# Tuning a nanobody against a DUF1934 protein

The target is a DUF1934 domain-containing protein from Planococcaceae: MTEQAGIPIQLKIVSTFKHPGTKMTQEYHRATGTMHYRDEKRYLRFEEVTEEVTQTLVKFEGSGGFIRRRGVADMRLEFELGKQTKGHYKMHGHTMPLEVYTNRIIHSVGHDRIEYALFQDKQKMGDYTIDYYYTEGN

The starting binder is a 116-residue nanobody: QVQLVESGGGLVRTGGSLRLSCAASGSLSRLLIVKWYRQAPGLQREWIATIVSGGKPEYASSVEGRFTGSRENEETVYLYLNNLEPEDTAVYYCEVWDIMSDRGYWGQGTQVTVSS

The predicted pose of the binder on its target:
Amino acid sequence: MTEQAGIPIQLKIVSTFKHPGTKMTQEYHRATGTMHYRDEKRYLRFEEVTEEVTQTLVKFEGSGGFIRRRGVADMRLEFELGKQTKGHYKMHGHTMPLEVYTNRIIHSVGHDRIEYALFQDKQKMGDYTIDYYYTEGN
Amino acid sequence: QVQLVESGGGLVRTGGSLRLSCAASGSLSRLLIVKWYRQAPGLQREWIATIVSGGKPEYASSVEGRFTGSRENEETVYLYLNNLEPEDTAVYYCEVWDIMSDRGYWGQGTQVTVSS
């Protein structure tokens, strides 16, 4: 597998959280990273720095893809529009299986959105939206 | 806004028992990963337990066999403190790890005092 150098991007990441019985909240992050095309797949790769560095890889392929985060904890969420898919969260040697249901995926110029619900042990965690706004350069 | 409240502390005699609770309010989804710490005066905060939804709890050797964590529901986790000794006197804190934001949240603590 040959990996081509990615296209530099500037990202604004907006996460929207709606947990049962609570008000919707949003978090906003900026990052720099790269965008990659490989075959029929498109990837966003970036780092976020809080207390620790979190490395994120997002894959888009057809009506699905995944988000993988690696840092203090590891998380992987698989997406497939209109279907229940798998995920997991791993921290300190503990692995927690997750279930993902993808409600909507939108791709447009400089913007990708995934709307989904998460479940753990068949109990709903919440409804989530993640927006990636990006521009090429720098 | 996320708020964590530890409760259940108090004054007990040596050999007594207490049940601590860690409850979240606000925007957290579930208490999936809860860690318990304690801090005695003049000492560093000490990890004592990790309670993971769907997983095996872990305990520090100093409390293993005496302390037991359990989940009550999606918003409350308990720590049962049994066979308490004066050395267990401390402020007990829970930390809830929010898997979506990858951040930990702390409560203000609950005091446990064990008398001879």

The site lies mostly on the target's β-strands. Target Tyr89, Met91, Met96, Leu98 and Met125 form a largely hydrophobic patch bordered by His92 and His94, while target Glu27, Glu48, Glu51 and Glu52 supply negative charge. The binder initially covers the patch with Leu32 and Ile33 of CDR1 and Trp97 and Ile99 of CDR3. Its CDR2 meets target His94 and Gln120.

All structures and binding effects here are computed estimates that await experimental testing. Numbering is sequential along each chain rather than by an antibody scheme, and residues belong to the binder unless assigned to the target. Each variant is made from the incumbent, the best design so far, and compared with it.

## p.Gly54Ser

Under p.Gly54Ser, predicted affinity for the target goes down. Gly54 in CDR2 only grazes target Gln120, and the serine variant cannot be placed reliably on the target, so the contacts do not explain the loss. The starting design remains the incumbent.

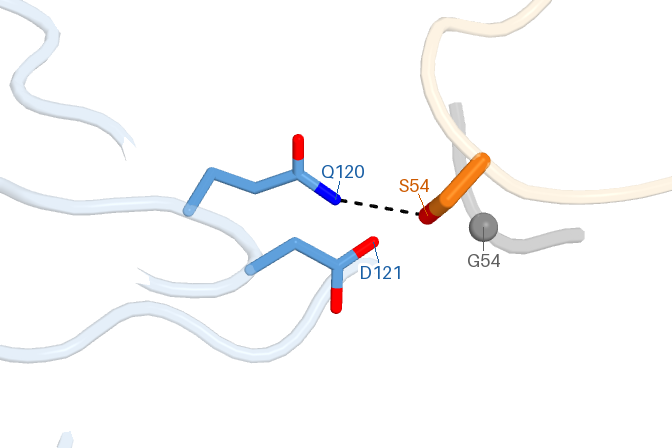
The p.Gly54Ser substitution beside target Gln120 and Asp121, with the old residue gray, the new one orange and the target's residues blue. Only one of the repeated predictions is pictured each time, with dashes for its possible hydrogen bonds; the text follows the consensus of the predictions, so the two can differ.

## p.Trp97Tyr

If p.Trp97Tyr goes ahead, the incumbent is expected to be outperformed as a binder. Trp97 in CDR3 rests against target Val72, Tyr89 and Met91 and hydrogen-bonds to that tyrosine. Tyr97 retains only the contact with target Val72, and the binder shifts. Leu32 leaves target Met96 and Met125, while Leu31 reaches target Tyr89 and Arg30 reaches target Pro20.

The smaller ring may let the whole binder settle more favorably, even at the cost of local contacts. Tyr97 is carried forward.

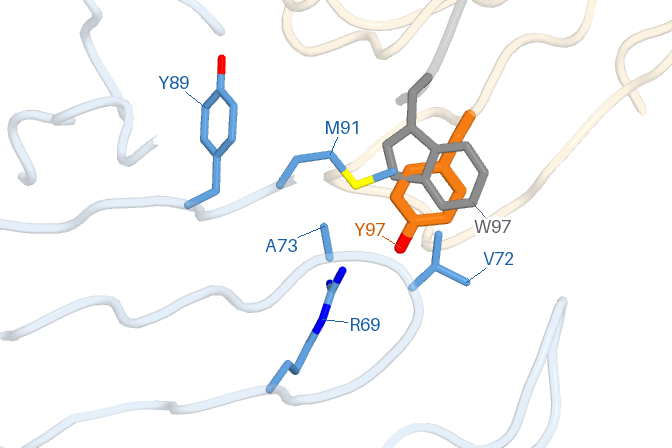
The p.Trp97Tyr substitution among target Val72, Tyr89 and Met91.

## p.Tyr97Leu and p.Gly104His

The prediction for p.Tyr97Leu with p.Gly104His is a large impairment of binding. In the incumbent's CDR3, Tyr97 lies against target Val72 and Gly104 brushes target Glu51. The variant has no dependable binding pose. Losing the aromatic ring or adding bulk in place of glycine could each be responsible, and neither substitution is kept.

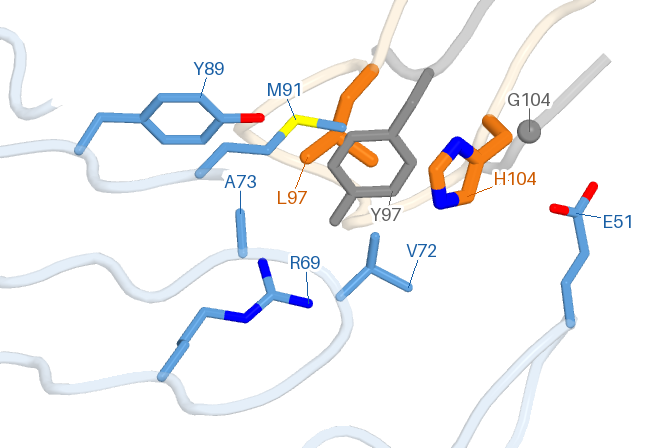
The p.Tyr97Leu and p.Gly104His substitutions with target Glu51, Val72 and Met91.

## p.Ile99Phe and p.Ser101Asp

The variant carrying p.Ile99Phe and p.Ser101Asp is predicted to bind far more loosely than the incumbent. In CDR3, Ile99 touches target Tyr89 and makes a backbone hydrogen bond to target Arg69, while Ser101 sits at the edge of target Phe17 and Glu27. The new contacts are too uncertain to read. An aspartate near that glutamate might be repelled, but the pair does not isolate this effect. Both substitutions are dropped.

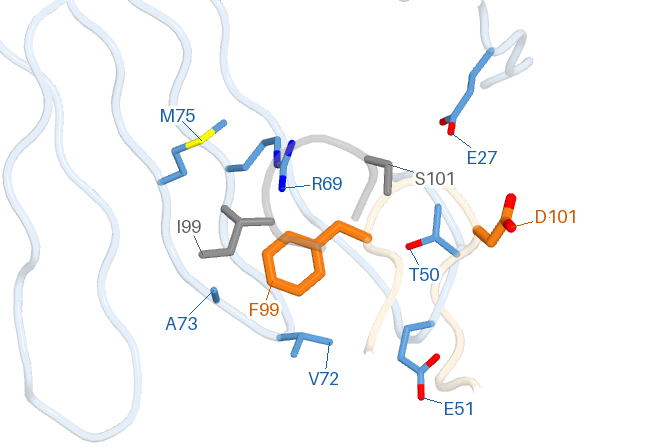
The p.Ile99Phe and p.Ser101Asp variant laid onto the earlier design's pose, near target Glu27, Arg69 and Met75.

## p.Val52Phe and p.Asp102Arg

Under p.Val52Phe and p.Asp102Arg, computed affinity goes up. Val52 in CDR2 scarcely reaches target Tyr89 and Met96, whereas the larger Phe52 lies against target His92, His94 and Met96. In CDR3, Arg102 preserves the aspartate's hydrogen bond to target Thr54, loses a backbone bond to target Thr50 and adds a salt bridge to target Glu48, although it sits near the like charge of target Arg69.

Fuller packing and the new charge pair are both plausible contributors. The two substitutions enter the incumbent together.

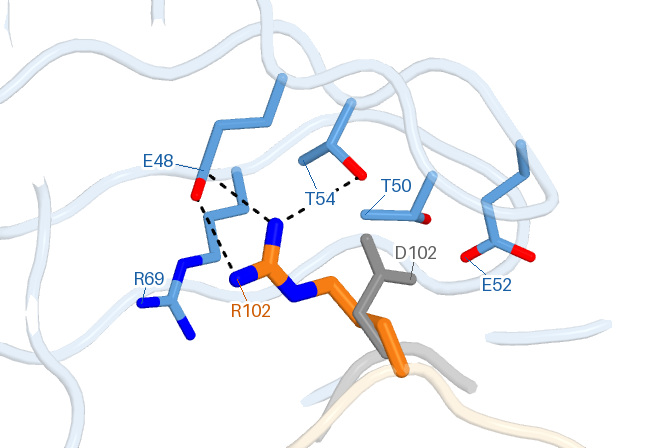
The p.Asp102Arg substitution among target Glu48, Thr54 and Arg69.

## p.Arg30Val and p.Phe52Val

If p.Arg30Val and p.Phe52Val go ahead, the incumbent is predicted to remain much the better binder. Arg30 in CDR1 contacts target Pro20 and Met125 and hydrogen-bonds to the backbone of target Lys124; valine keeps only the methionine contact. Val52 touches target Tyr89 but gives up all the ring's partners, and Ser53 loses a hydrogen bond to target Gln120. Shortening either side chain could contribute, and the pair is discarded.

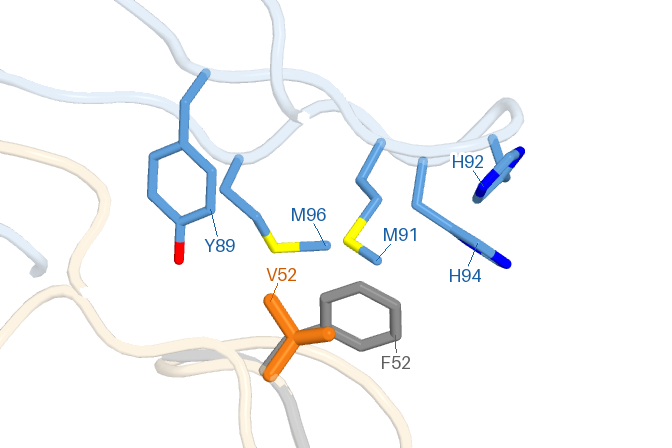
The p.Phe52Val substitution beside target Tyr89, His92, His94 and Met96.

## p.Ser29Asp and p.Tyr97Glu

For p.Ser29Asp with p.Tyr97Glu, the modelled result is a severe impairment. Ser29 in CDR1 contacts target His19, and Tyr97 now hydrogen-bonds to target Glu52 as well as touching target Val72. No trustworthy pose emerges for the variant. Replacing a hydrogen-bond donor with a carboxylate beside a glutamate is probably unfavorable, though Asp29 may share the blame. The incumbent stands.

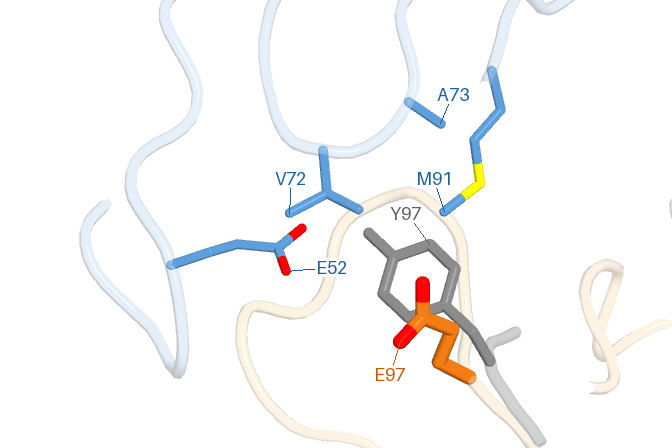
The p.Tyr97Glu substitution near target Glu52 and Val72, with the variant laid onto the earlier design's pose.

## p.Phe52Val and p.Ile99Phe

With p.Phe52Val and p.Ile99Phe, binding is expected to be looser than the incumbent's. Where Ile99 touches only target Tyr89, Phe99 also reaches target Met75, Leu98 and Met125. Val52, however, retains target His94 alone, and Leu31 loses its contact with target Met125. The extra packing at one position apparently fails to repay the losses elsewhere, and neither change is retained.

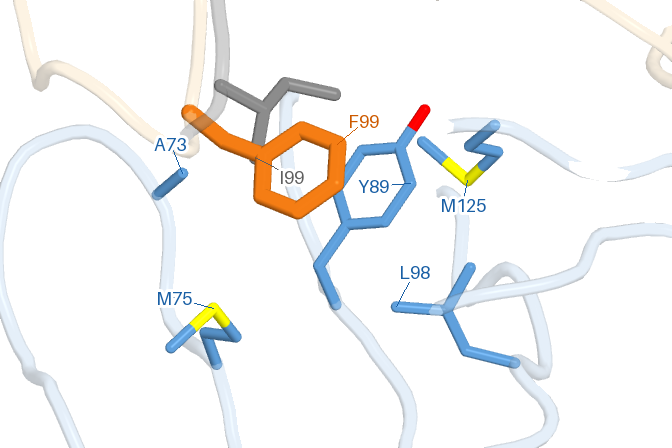
The p.Ile99Phe substitution among target Met75, Tyr89, Leu98 and Met125.

## p.Ile33Met and p.Tyr97Arg

Under p.Ile33Met and p.Tyr97Arg, predicted affinity falls sharply. Ile33 in CDR1 spans target Tyr89 and Met91, but methionine touches only the latter. Arg97 trades the tyrosine's contacts with target Glu52 and Val72 for a salt bridge to target Glu51. The binder shifts, and Ser27, Ser29 and Arg30 each lose a contact as others form. A new salt bridge thus need not improve a design, and the incumbent is unchanged.

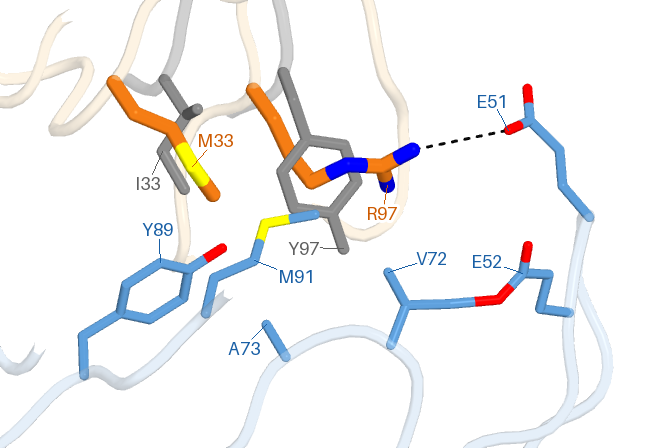
The p.Tyr97Arg and p.Ile33Met substitutions with target Glu51, Glu52, Tyr89 and Met91.

## p.Phe52Tyr and p.Arg102Tyr

If p.Phe52Tyr and p.Arg102Tyr are made, the incumbent is expected to be the better binder by a wide margin. The first adds a hydroxyl to the ring lying against target His92, His94 and Met96. The second removes the charge that pairs with target Glu48. Either could be costly, but the variant's placement is too uncertain to show how. Both are set aside.

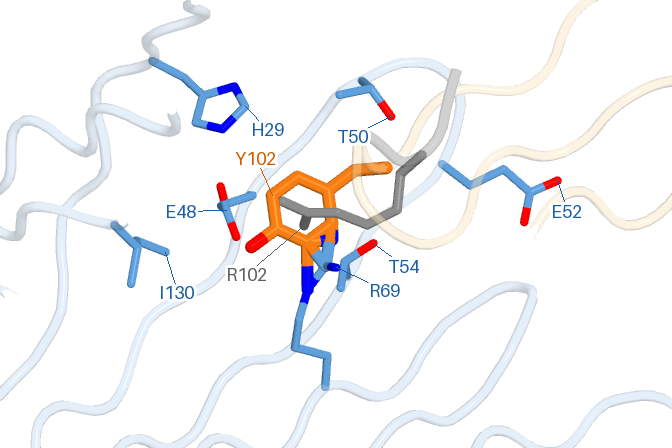
The p.Arg102Tyr substitution beside target Glu48, Thr54 and Arg69.

## p.Gly54Ser and p.Glu58Asp

The prediction for p.Gly54Ser with p.Glu58Asp is improved binding. Glu58 in CDR2 only skims target His92 and His94, whereas the shorter Asp58 rests against the latter and hydrogen-bonds to it. Ser54 stays peripheral, like the glycine before it. Nearby, Ser53 gains a hydrogen bond to target Tyr89 and Lys56 meets target Met96, although Phe52 leaves target His92.

The contacts point toward Asp58, but serine was tried alone only in an earlier background, so the credit cannot be divided. Both substitutions are carried forward.

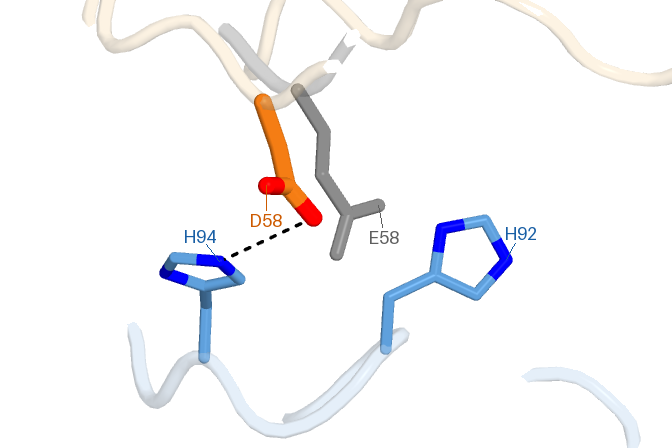
The p.Glu58Asp substitution next to target His92 and His94.

## p.Ile33Leu and p.Phe52Thr

The variant with p.Ile33Leu and p.Phe52Thr is modelled as a far looser binder than the incumbent. Leu33, like methionine earlier, keeps target Met91 but loses target Tyr89, suggesting that isoleucine's branching suits this spot. Thr52 still touches target His94 and Met96, though with a smaller, more polar side chain. Leu31 also comes away from target Leu98 and Met125. The pair is rejected.

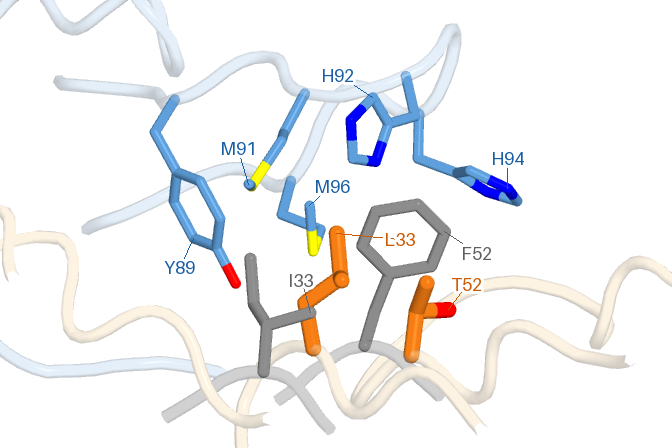
The p.Phe52Thr and p.Ile33Leu substitutions among target Tyr89, Met91, His94 and Met96.

## p.Arg30Gly and p.Ser101Arg

Under p.Arg30Gly and p.Ser101Arg, predicted affinity rises. Arg30 by now packs against and hydrogen-bonds to target His19, which glycine hardly reaches. Arg101 keeps the serine's contact with target Phe17 and adds a hydrogen bond to target Thr25 and a salt bridge to target Glu27. Ser29 gains a backbone hydrogen bond to target Tyr128.

A preference for positive charge at position 101 would also fit the earlier aspartate result, although a more flexible CDR1 may help too. Both substitutions join the incumbent.

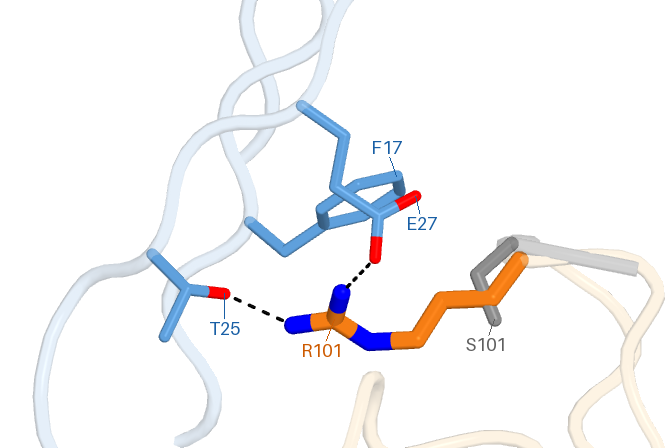
The p.Ser101Arg substitution with target Phe17, Thr25 and Glu27.

## p.Ser54Asn

If p.Ser54Asn goes ahead, the incumbent is expected to be roughly matched as a binder. Ser54 lies at the fringe of target Met96, Gln120 and Asp121. Asparagine settles against the glutamine, while Lys35 loses contact with target Met91. The gain and loss may cancel, and Ser54 stays.

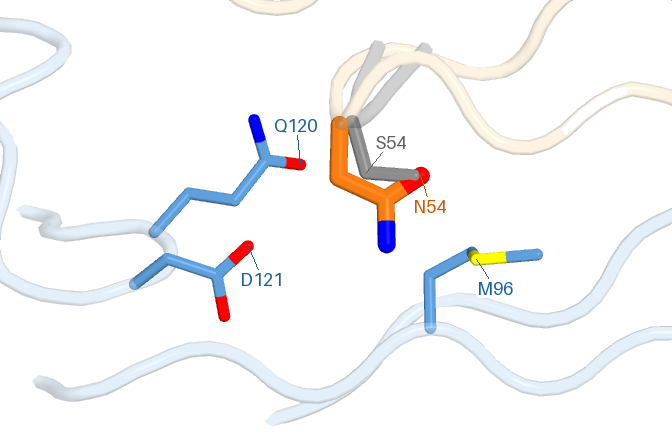
The p.Ser54Asn substitution near target Met96, Gln120 and Asp121.

## p.Ser27Thr and p.Asp58Asn

For p.Ser27Thr with p.Asp58Asn, the computed result is impaired binding. Thr27 in CDR1 makes fuller contact with target Thr25 than serine does, but Asn58 loses the hydrogen bond and close packing with target His94. Ser53 also loses a backbone bond to target Gln120. Since asparagine is about the size of aspartate, charge may matter at position 58, though an effect of Thr27 is not excluded. Neither is kept.

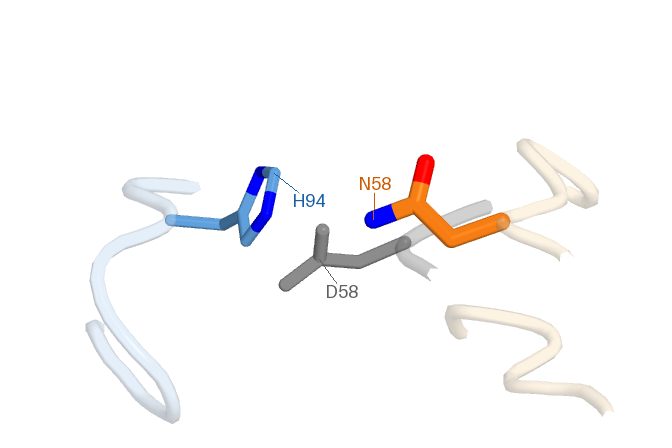
The p.Asp58Asn substitution beside target His94.

## p.Leu31Ile

The p.Leu31Ile variant is predicted to bind on a par with the incumbent. Leu31 in CDR1 rests on target Leu98 and Met125; isoleucine adds target Tyr89 and Leu118, while Ser53 stops packing against that tyrosine. The wider contact brings no evident benefit, so Leu31 remains.

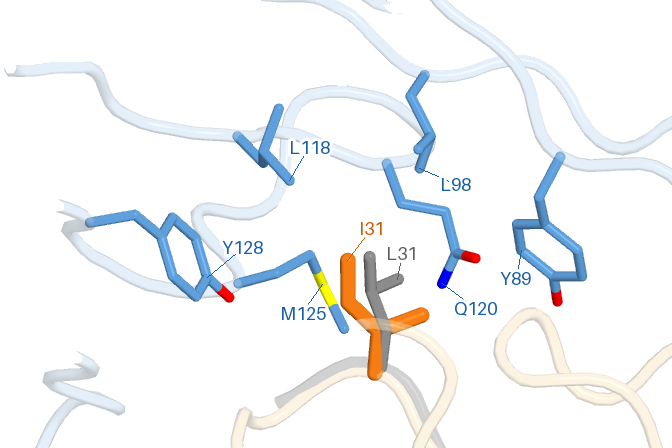
The p.Leu31Ile substitution among target Tyr89, Leu98, Leu118 and Met125.

## The resulting design

The best design overall has this sequence: QVQLVESGGGLVRTGGSLRLSCAASGSLSGLLIVKWYRQAPGLQREWIATIFSSGKPDYASSVEGRFTGSRENEETVYLYLNNLEPEDTAVYYCEVYDIMRRRGYWGQGTQVTVSS

It carries p.Arg30Gly, p.Val52Phe, p.Gly54Ser, p.Glu58Asp, p.Trp97Tyr, p.Ser101Arg and p.Asp102Arg. It is predicted to bind far better than the starting nanobody, and its interface is modelled with confidence.

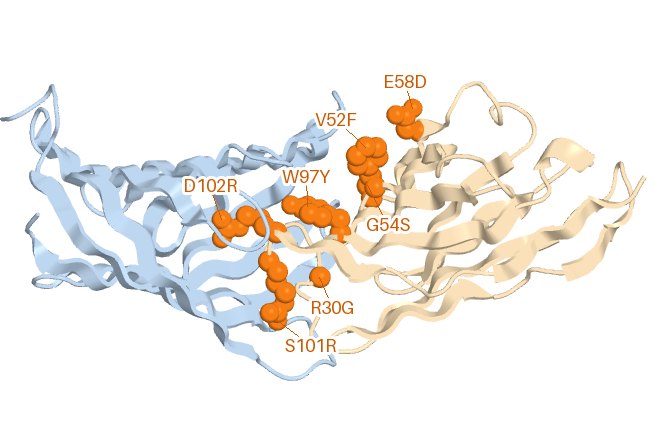
The whole final complex, with the target pale blue, the binder pale orange and the side chains that differ from the start as orange spheres.

## What this target wants from a binder

The predictions favor nonpolar cover for the hydrophobic patch. Ile33 and Ile99 meet target Tyr89, Leu31 covers target Leu98 and Met125, and Phe52 lies on target His94 and Met96. Met100, never varied, packs among target Phe17, Met75, Tyr116, Leu118 and Tyr128. At position 97 they favor tyrosine, whose ring meets target Val72 and Met91 and which hydrogen-bonds to target Glu52. It is the only improvement traced to a single substitution, so the other preferences are less certain.

Around this core, they favor complementary polar groups. Arg101, Arg102 and Arg103 form salt bridges with target Glu27, Glu48 and Glu51, the short carboxylate of Asp58 engages target His94, and Ser53 hydrogen-bonds to target Tyr89 and Gln120. Position 31 tolerates isoleucine, position 54 tolerates asparagine, and position 30 can be as small as glycine.

The predictions argue against variants that bring acidic side chains to positions 97 or 101, remove the ring at 97, replace Ile33 or Phe52, or neutralize Asp58 or Arg102. They also caution against judging a substitution by its own new contacts, since contacts elsewhere may be lost as those form.